Biochemist: The target is holo-[acyl-carrier-protein] synthase from Heliobacteriaceae.

Its sequence: MDSMAVGCDIVEISRIREAAQRHPRFLRRVFSPAEIAECESRPNPWQSFAARFAAKEAVIKALPAGCSPALTEMEVLRDPAGKPQLFFTGAAAGLVEKSGWNGWSVSLSHDRDHAIATVIAWRTKREEAMRCDL

The starting minibinder: ERRYPFDPSAYENFVEMLQEMADEGSVDDVRFFFDLLSDFFPDHGDYRLRLEIVDGKVQVVRVPR

Backbone model:
């Protein structure tokens, strides 16, 4: 691991709910179908949407200046243990790969009114990975 | 300092999203979404985005920094 980057963001949960009320297609423009399905399955979907919105902003803050993946191509989905994981799809996968950040971790939290996300990104030397072969 | 290649498609997708909302919504809705989404593009290189009202229609335009 040669370097790390951090992004953090906080968002009011009510702003995300209001966005969806103002524009019925808001959720589809920001979240992937998989994210929508996962958030809507939760008892409090707006906390889940807001946390993922904050996570996408945190990713942007961790990435180099001028690097802006499409919102739906930054996916935050829970694994079977319920732990949030970050995935890049489509054009965003190539963009992130070119940035050199090859490891990612995300953490989500909320209270009654706000959701927060923290994203850590790191780099590893490619030469070290090759030397560890067999 | 090294800069990554600018991807204009990311900006165009953002502008298109706001313009579509402008075509379907009120001035207040466009302003709400511009404010909500603007932090995704905090550094746009040689330009920044601005809302303008022309003939009663909201437009999202690029302006020099």
């Amino acid at each position: 691991m040669d370097s790390m980057a951090v992004g953090c963001d906080i968002v009011e949960i009510s702003r995300i709910r209001e966005a969806a009320q103002r524009h019925p297609r808001f959720l589809r423009r920001v979240f992937s179908p998989a994210e929508i399905a996962e958030c809507e399955s939760r008892p409090n979907p707006w906390q889940s949407f807001a946390a993922r919105f904050a996570a996408k902003e945190a990713v942007i803050k961790a990435l180099p200046a001028g690097c802006s993946p499409a919102l739906t191509e930054m996916e935050v989905l829970r694994d079977p243990a319920g732990k949030p994981q970050l995935f890049f799809t489509g054009a965003a996968a190539g963009l992130v790969e070119k940035s050199g950040w090859n490891g990612w971790s995300v953490s989500l939290s909320h209270d009654r009114d706000h959701a927060i996300a923290t994203v850590i990104a790191w780099r590893t030397k490619r030469e070290e990975a090759m030397r560890c072969d067999l | 300092e090294r800069r990554y290649p600018f991807d204009p498609s990311a900006y165009e997708n953002f502008v298109e999203m706001l313009q579509e909302m402008a075509d379907e919504g009120s001035v207040d809705d466009v302003r709400f979404f511009f404010d909500l989404l603007s932090d995704f593009f905090p550094d746009h290189g040689d330009y920044r985005l601005r809302l303008e009202i022309v003939d009663g229609k909201v437009q999202v335009v690029r302006v020099p920094r």

Structural biologist: All the structures and binding changes here are computational predictions, and none is a measurement.

Biochemist: After p.Asp28Trp + p.Leu36Val, how well does the binder bind?

Structural biologist: Probably far less well. In the binder's second helix, Asp28 only grazes target Arg22, while Leu36 rests against target Arg15, Phe26 and Phe53. The mutant has no reliable placement. Valine may be too short for that aromatic patch, though the bulky tryptophan could also be responsible.

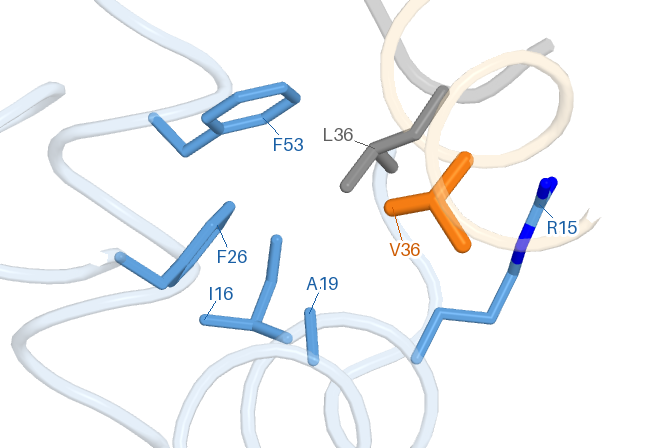
Binder p.Leu36Val, with the old side chain gray and the new one orange, near target Arg15, Phe26 and Phe53 in blue. Throughout, dashed lines are the polar contacts of just the one model drawn; the discussion ignores those that don't recur across predictions.

Biochemist: Does p.Glu24Lys strengthen or weaken the complex?

Structural biologist: Neither, by prediction, so the starting design stays. Glu24, in the binder's first helix, skims target His23, and lysine finds no lasting partner. The binder shifts, losing its Tyr4 contacts while its Phe14 meets target Phe26 and Leu71, perhaps an even trade.

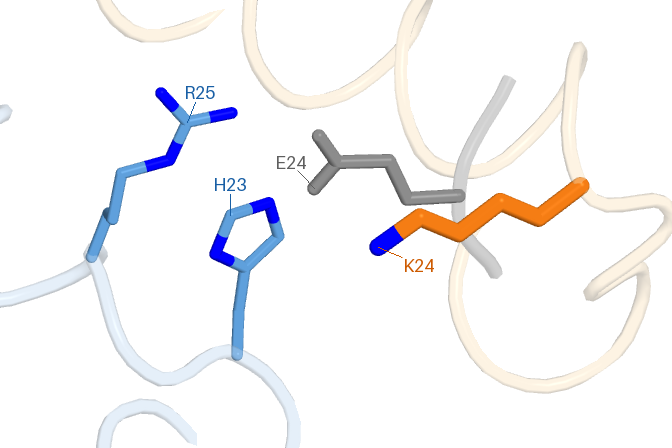
Binder p.Glu24Lys beside target His23 and Arg25.

Biochemist: Would you keep or drop p.Met21Val?

Structural biologist: Keep it; predicted binding improves, making this the running best. Both side chains sit against target His23 from the first helix. The smaller valine may let its neighbors settle, since binder Glu20 gains a hydrogen bond to that histidine and binder Asp28 a salt bridge to target Arg22.

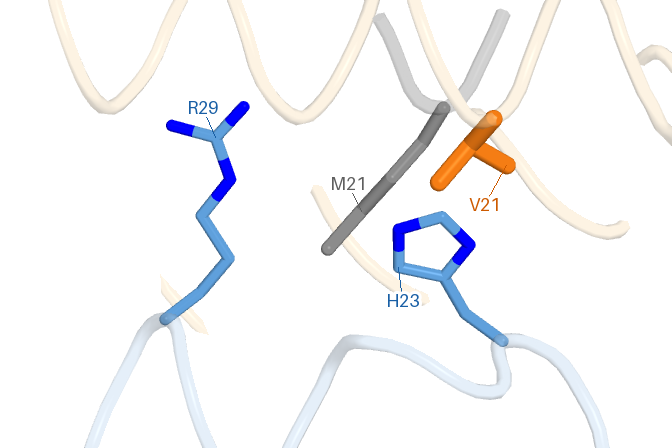
Binder p.Met21Val with target His23 and Arg29.

Biochemist: Is p.Tyr4Phe + p.Pro5Ser + p.Phe33His likely to harm binding?

Structural biologist: Yes, likely severely. Binder loop residues Tyr4 and Pro5 touch target Pro64, Leu95 and Lys98 between them, while binder Phe33 nestles among target Ala19, Arg22, His23 and Phe26. No convincing complex emerges afterward. Polar histidine may fill that niche poorly, but the loop mutations could contribute.

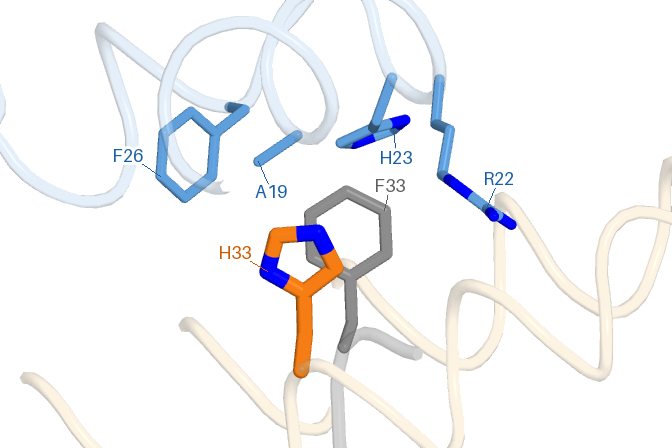
Binder p.Phe33His, overlaid on the earlier pose, with target Ala19, Arg22, His23 and Phe26.

Biochemist: How well does it bind after p.Glu24Ala + p.Asp29Glu + p.His44Asn?

Structural biologist: Probably less well. In the running best, Glu24 forms a salt bridge with target Arg25, which alanine cannot. Binder Glu29 preserves the bridge to target Arg22, but binder Asp28 loses its own, and Asn44 in the binder's loop hardly reaches target Ala65. Any of these losses could matter.

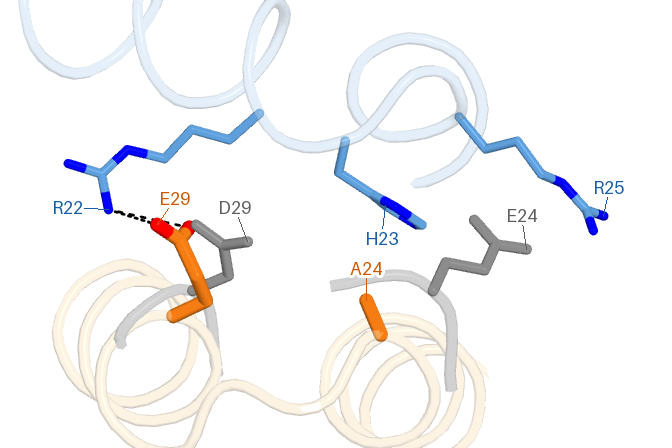
Binder p.Glu24Ala + p.Asp29Glu near target Arg22, His23 and Arg25.

Biochemist: Is the complex stronger or weaker with p.Glu20Gln + p.Phe40Ile?

Structural biologist: Much weaker in the prediction, with no dependable arrangement. Binder Glu20 pairs with target Arg25 and Arg29, and binder Phe40 lies against target Phe53, Lys56, Glu57, Ile60 and Leu71. Glutamine removes a charge and isoleucine a broad ring, and their effects can't be separated here.

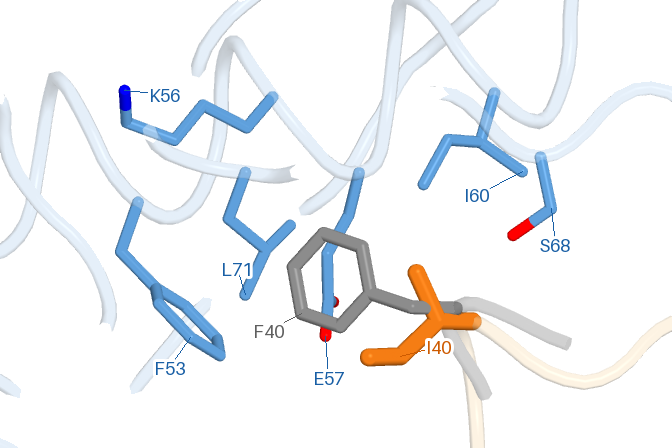
Binder p.Phe40Ile among target Phe53, Lys56, Glu57, Ile60 and Leu71.

Biochemist: Keep or drop p.Leu36Glu?

Structural biologist: Drop it; modelled binding suffers badly. Leucine's packing against target Arg15, Phe26 and Phe53 gives way to an uncertain binding mode. Burying a carboxylate beside two aromatic rings presumably costs more than the nearby arginine can repay.

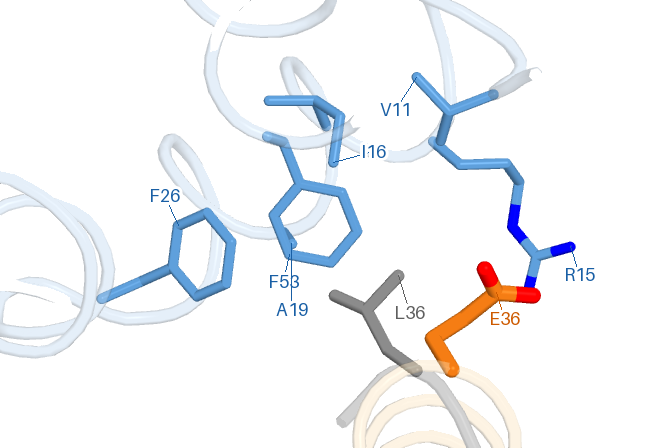
Binder p.Leu36Glu with target Arg15, Ile16, Phe26 and Phe53.

Biochemist: Is p.Phe32Tyr likely to be harmful?

Structural biologist: Yes, likely harmful. This second-helix ring still lies along target Glu18, Ala19 and Arg22, and adds a hydrogen bond to the backbone of target Arg15. However, binder Asp28 loses its salt bridge to Arg22. The new bond may not offset that loss and the cost of stripping water from the hydroxyl.

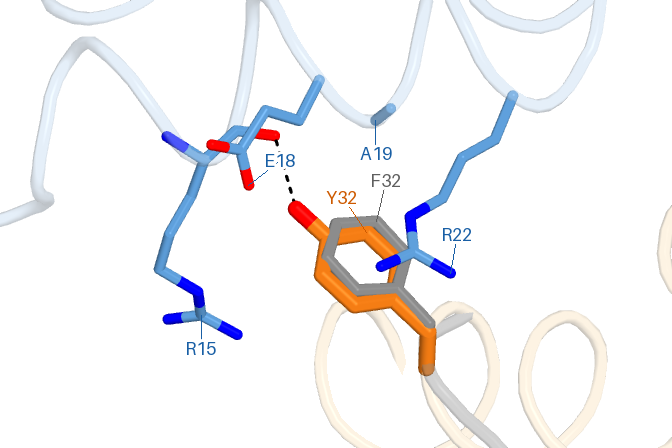
Binder p.Phe32Tyr alongside target Arg15, Glu18, Ala19 and Arg22.

Biochemist: After p.Glu20Leu, how well does it bind?

Structural biologist: Probably much less well. The glutamate hydrogen-bonds to target His23 and bridges target Arg25 and Arg29. Leucine's side chain can do neither, and the mutant can't be placed with confidence. That suggests this first-helix position is a polar anchor.

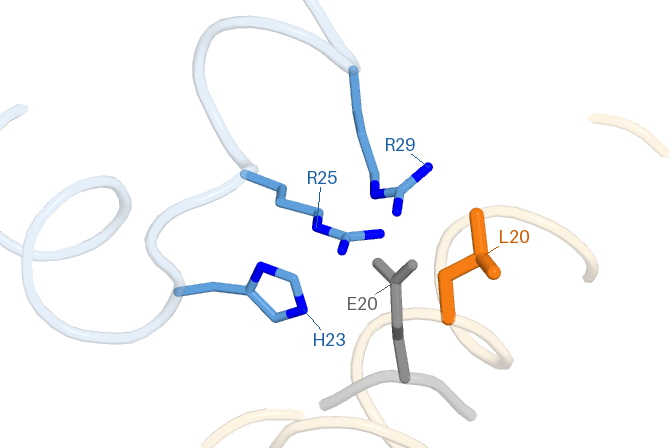
Binder p.Glu20Leu near target His23, Arg25 and Arg29.

Biochemist: Does p.Glu20Arg strengthen or weaken the complex?

Structural biologist: It is predicted to weaken it greatly, again leaving no trustworthy fit. Arginine puts positive charge where glutamate pairs with two target arginines, so polarity alone seems insufficient.

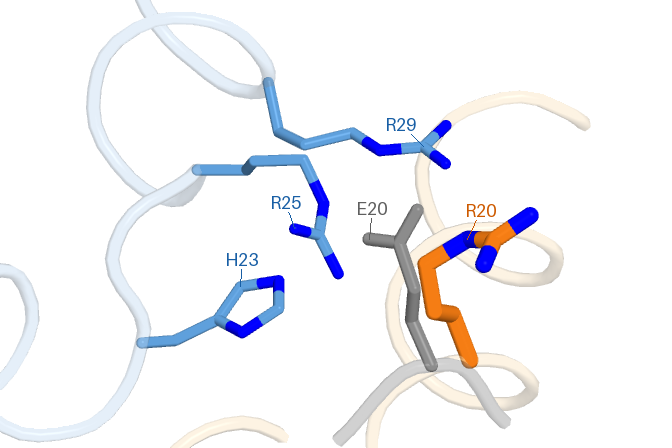
Binder p.Glu20Arg, overlaid on the earlier pose, with target His23, Arg25 and Arg29.

Biochemist: Would you keep or drop p.Glu1Val + p.Met17Gln + p.His44Asp?

Structural biologist: Drop it; expected binding falls sharply. Beforehand, binder Glu1 brushes target Arg131, binder Met17 lies against target His23, Phe26 and Arg29, and binder His44 meets target Ala65. Afterward, no clear docking remains. Losing hydrophobic packing at position 17 is plausible, though unproven with three mutations together.

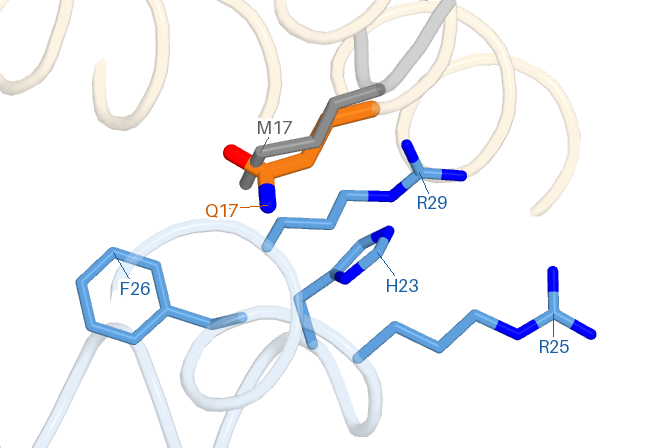
Binder p.Met17Gln beside target His23, Phe26 and Arg29.

Biochemist: Is p.Asn13Leu + p.Glu16Leu + p.Glu20Asp likely to hurt?

Structural biologist: Yes, likely a great deal. Binder Leu16 gives up glutamate's salt bridge to target Arg29, and binder position 13 trades a faint contact with that arginine for one with target Ala70. Binder Asp20 still bridges target Arg25 and Arg29 but loses the hydrogen bond to target His23, and the binder shifts. Keeping the charge at position 20 apparently isn't enough in this combination.

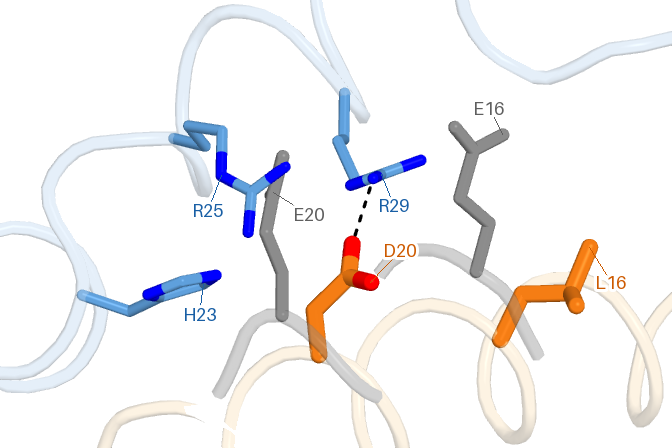
Binder p.Glu16Leu + p.Glu20Asp with target His23, Arg25 and Arg29.

Biochemist: How well does it bind with p.Met17Phe + p.Asp39Pro?

Structural biologist: Probably better, and both join Val21 in the running best. Phe17 keeps methionine's partners, target His23, Phe26 and Arg29, while offering a broader, flatter surface. In the second helix, Pro39 rests against target Glu57, where aspartate brings two negative charges close. Better packing, relieved repulsion or both could explain the gain.

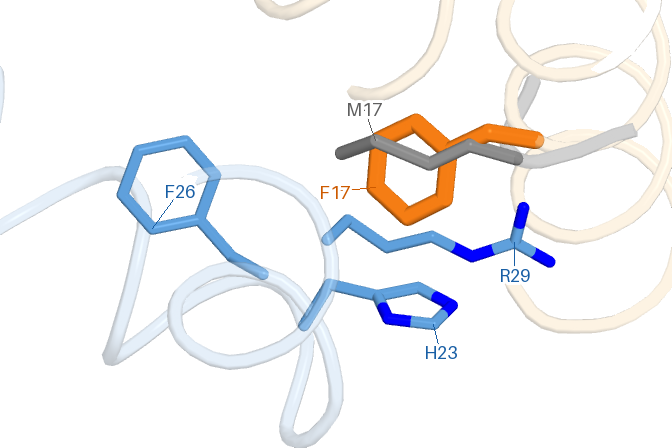
Binder p.Met17Phe against target His23, Phe26 and Arg29.

Biochemist: Does p.Ala10Val + p.Phe17Met + p.Phe32Tyr strengthen or weaken the complex?

Structural biologist: It weakens the modelled complex considerably. Binder position 10 still touches target Ala70, but Met17 loses target Phe26. Binder Tyr32 hydrogen-bonds to the backbone of target Arg15 while losing packing against it and target Glu18. This fits a preference for phenylalanine at both sites, without showing each one's share.

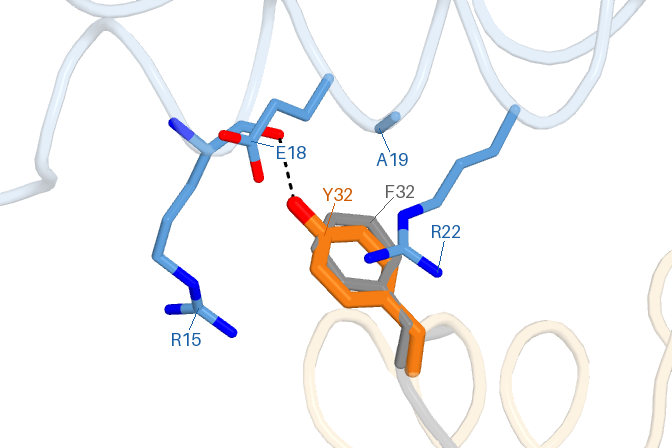
Binder p.Phe32Tyr near target Arg15, Glu18, Ala19 and Arg22.

Biochemist: Keep or drop p.Tyr4Arg + p.Asn13Leu + p.Gly25Glu?

Structural biologist: Keep it; computed binding improves, so all three enter the running best. In the first helix, Glu25 hydrogen-bonds to target His23, where glycine has no stable contact. Binder Glu20 and Glu24 also gain contacts with that histidine. Binder Arg4 lets go of target Pro64, and binder Leu13 only skims target Arg29 and Ala70. The histidine network looks the likeliest cause, though no mutant isolates it.

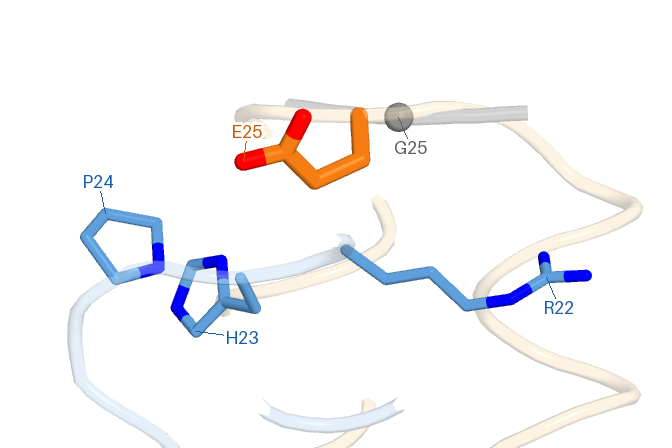
Binder p.Gly25Glu beside target Arg22, His23 and Pro24.

Biochemist: Is p.Arg3Lys + p.Asp7Tyr + p.Phe41Asn likely to harm binding?

Structural biologist: Yes, likely very harmful. Among these binder loop residues, position 3 stays unengaged and Tyr7 picks up target Leu95, but Asn41 loses phenylalanine's contact with target Ser68. Binder Phe40 also loses its backbone hydrogen bond to that serine, and binder Pro42 leaves target Ile60. Loosening this stretch may outweigh the new contacts.

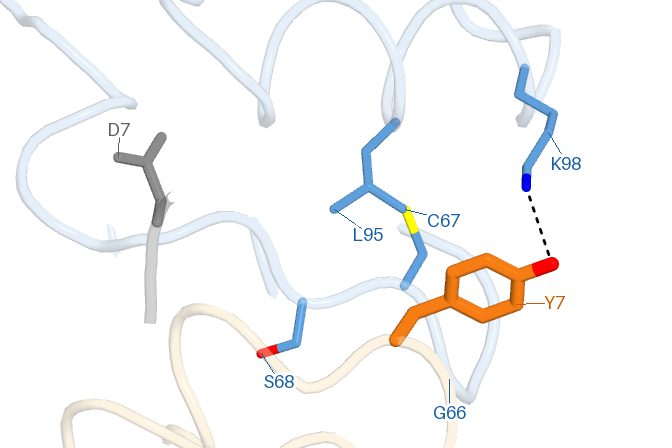
Binder p.Asp7Tyr, with the old binder overlaid on the new pose, near target Ser68, Leu95 and Lys98.

Biochemist: After p.Ala10Gly + p.Phe33Tyr + p.Pro42Thr, how well does it bind?

Structural biologist: Probably about as well, so the running best stands. Binder Tyr33 keeps the ring's packing and adds hydrogen bonds to the target backbone at Ala19 and His23. Binder Gly10 swaps contact with target Ala70 for a backbone hydrogen bond to target Ser68, while binder Thr42 loses target Ile60. Gains and losses may cancel.

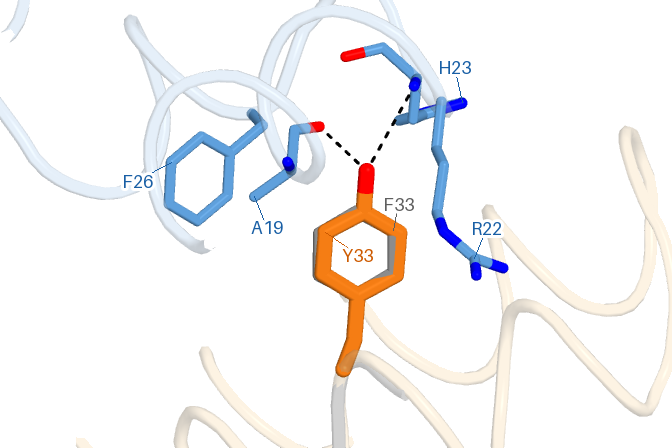
Binder p.Phe33Tyr among target Ala19, Arg22, His23 and Phe26.

Biochemist: Which design is best overall?

Structural biologist: The one carrying p.Tyr4Arg + p.Asn13Leu + p.Met17Phe + p.Met21Val + p.Gly25Glu + p.Asp39Pro. It is predicted to bind far better than the start, with a confidently modelled interface.

Its sequence: ERRRPFDPSAYELFVEFLQEVADEESVDDVRFFFDLLSPFFPDHGDYRLRLEIVDGKVQVVRVPR

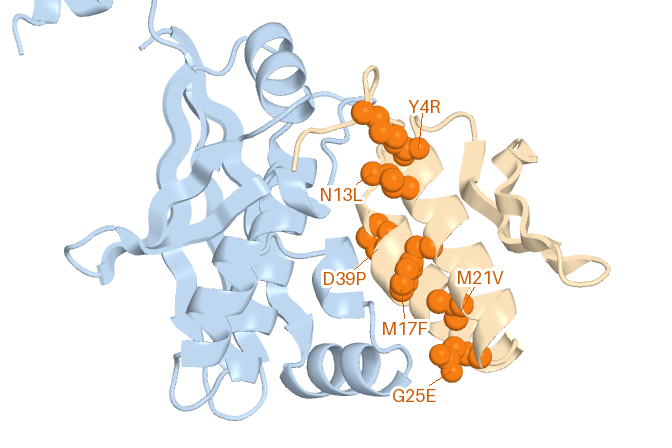
The final complex, with the target pale blue, the binder pale orange and side chains that differ from the start as orange spheres.

Biochemist: What does this target want from a binder?

Structural biologist: The predictions favor a hydrophobic face with an acidic edge. On the binder's second helix, that means Phe32 and an aromatic ring at 33 against target Ala19 and Arg22, Leu36 against target Phe26 and Phe53, and Phe40 reaching target Ile60 and Leu71. Binder Phe41 continues that surface onto target Ser68.

On the first helix, they favor Glu20 facing target Arg25 and Arg29, supported by binder Glu16 and Glu24, and a compact Val21 against target His23. Binder Phe17 and Glu25, like Pro39 in the second helix, look useful, though each arrives with other mutations.

They disfavor leucine or positive charge at binder position 20, an acid at 36 and tyrosine at 32. Less certainly, they argue against glutamine at 17, histidine at 33, asparagine at 41 and an acid beside target Glu57.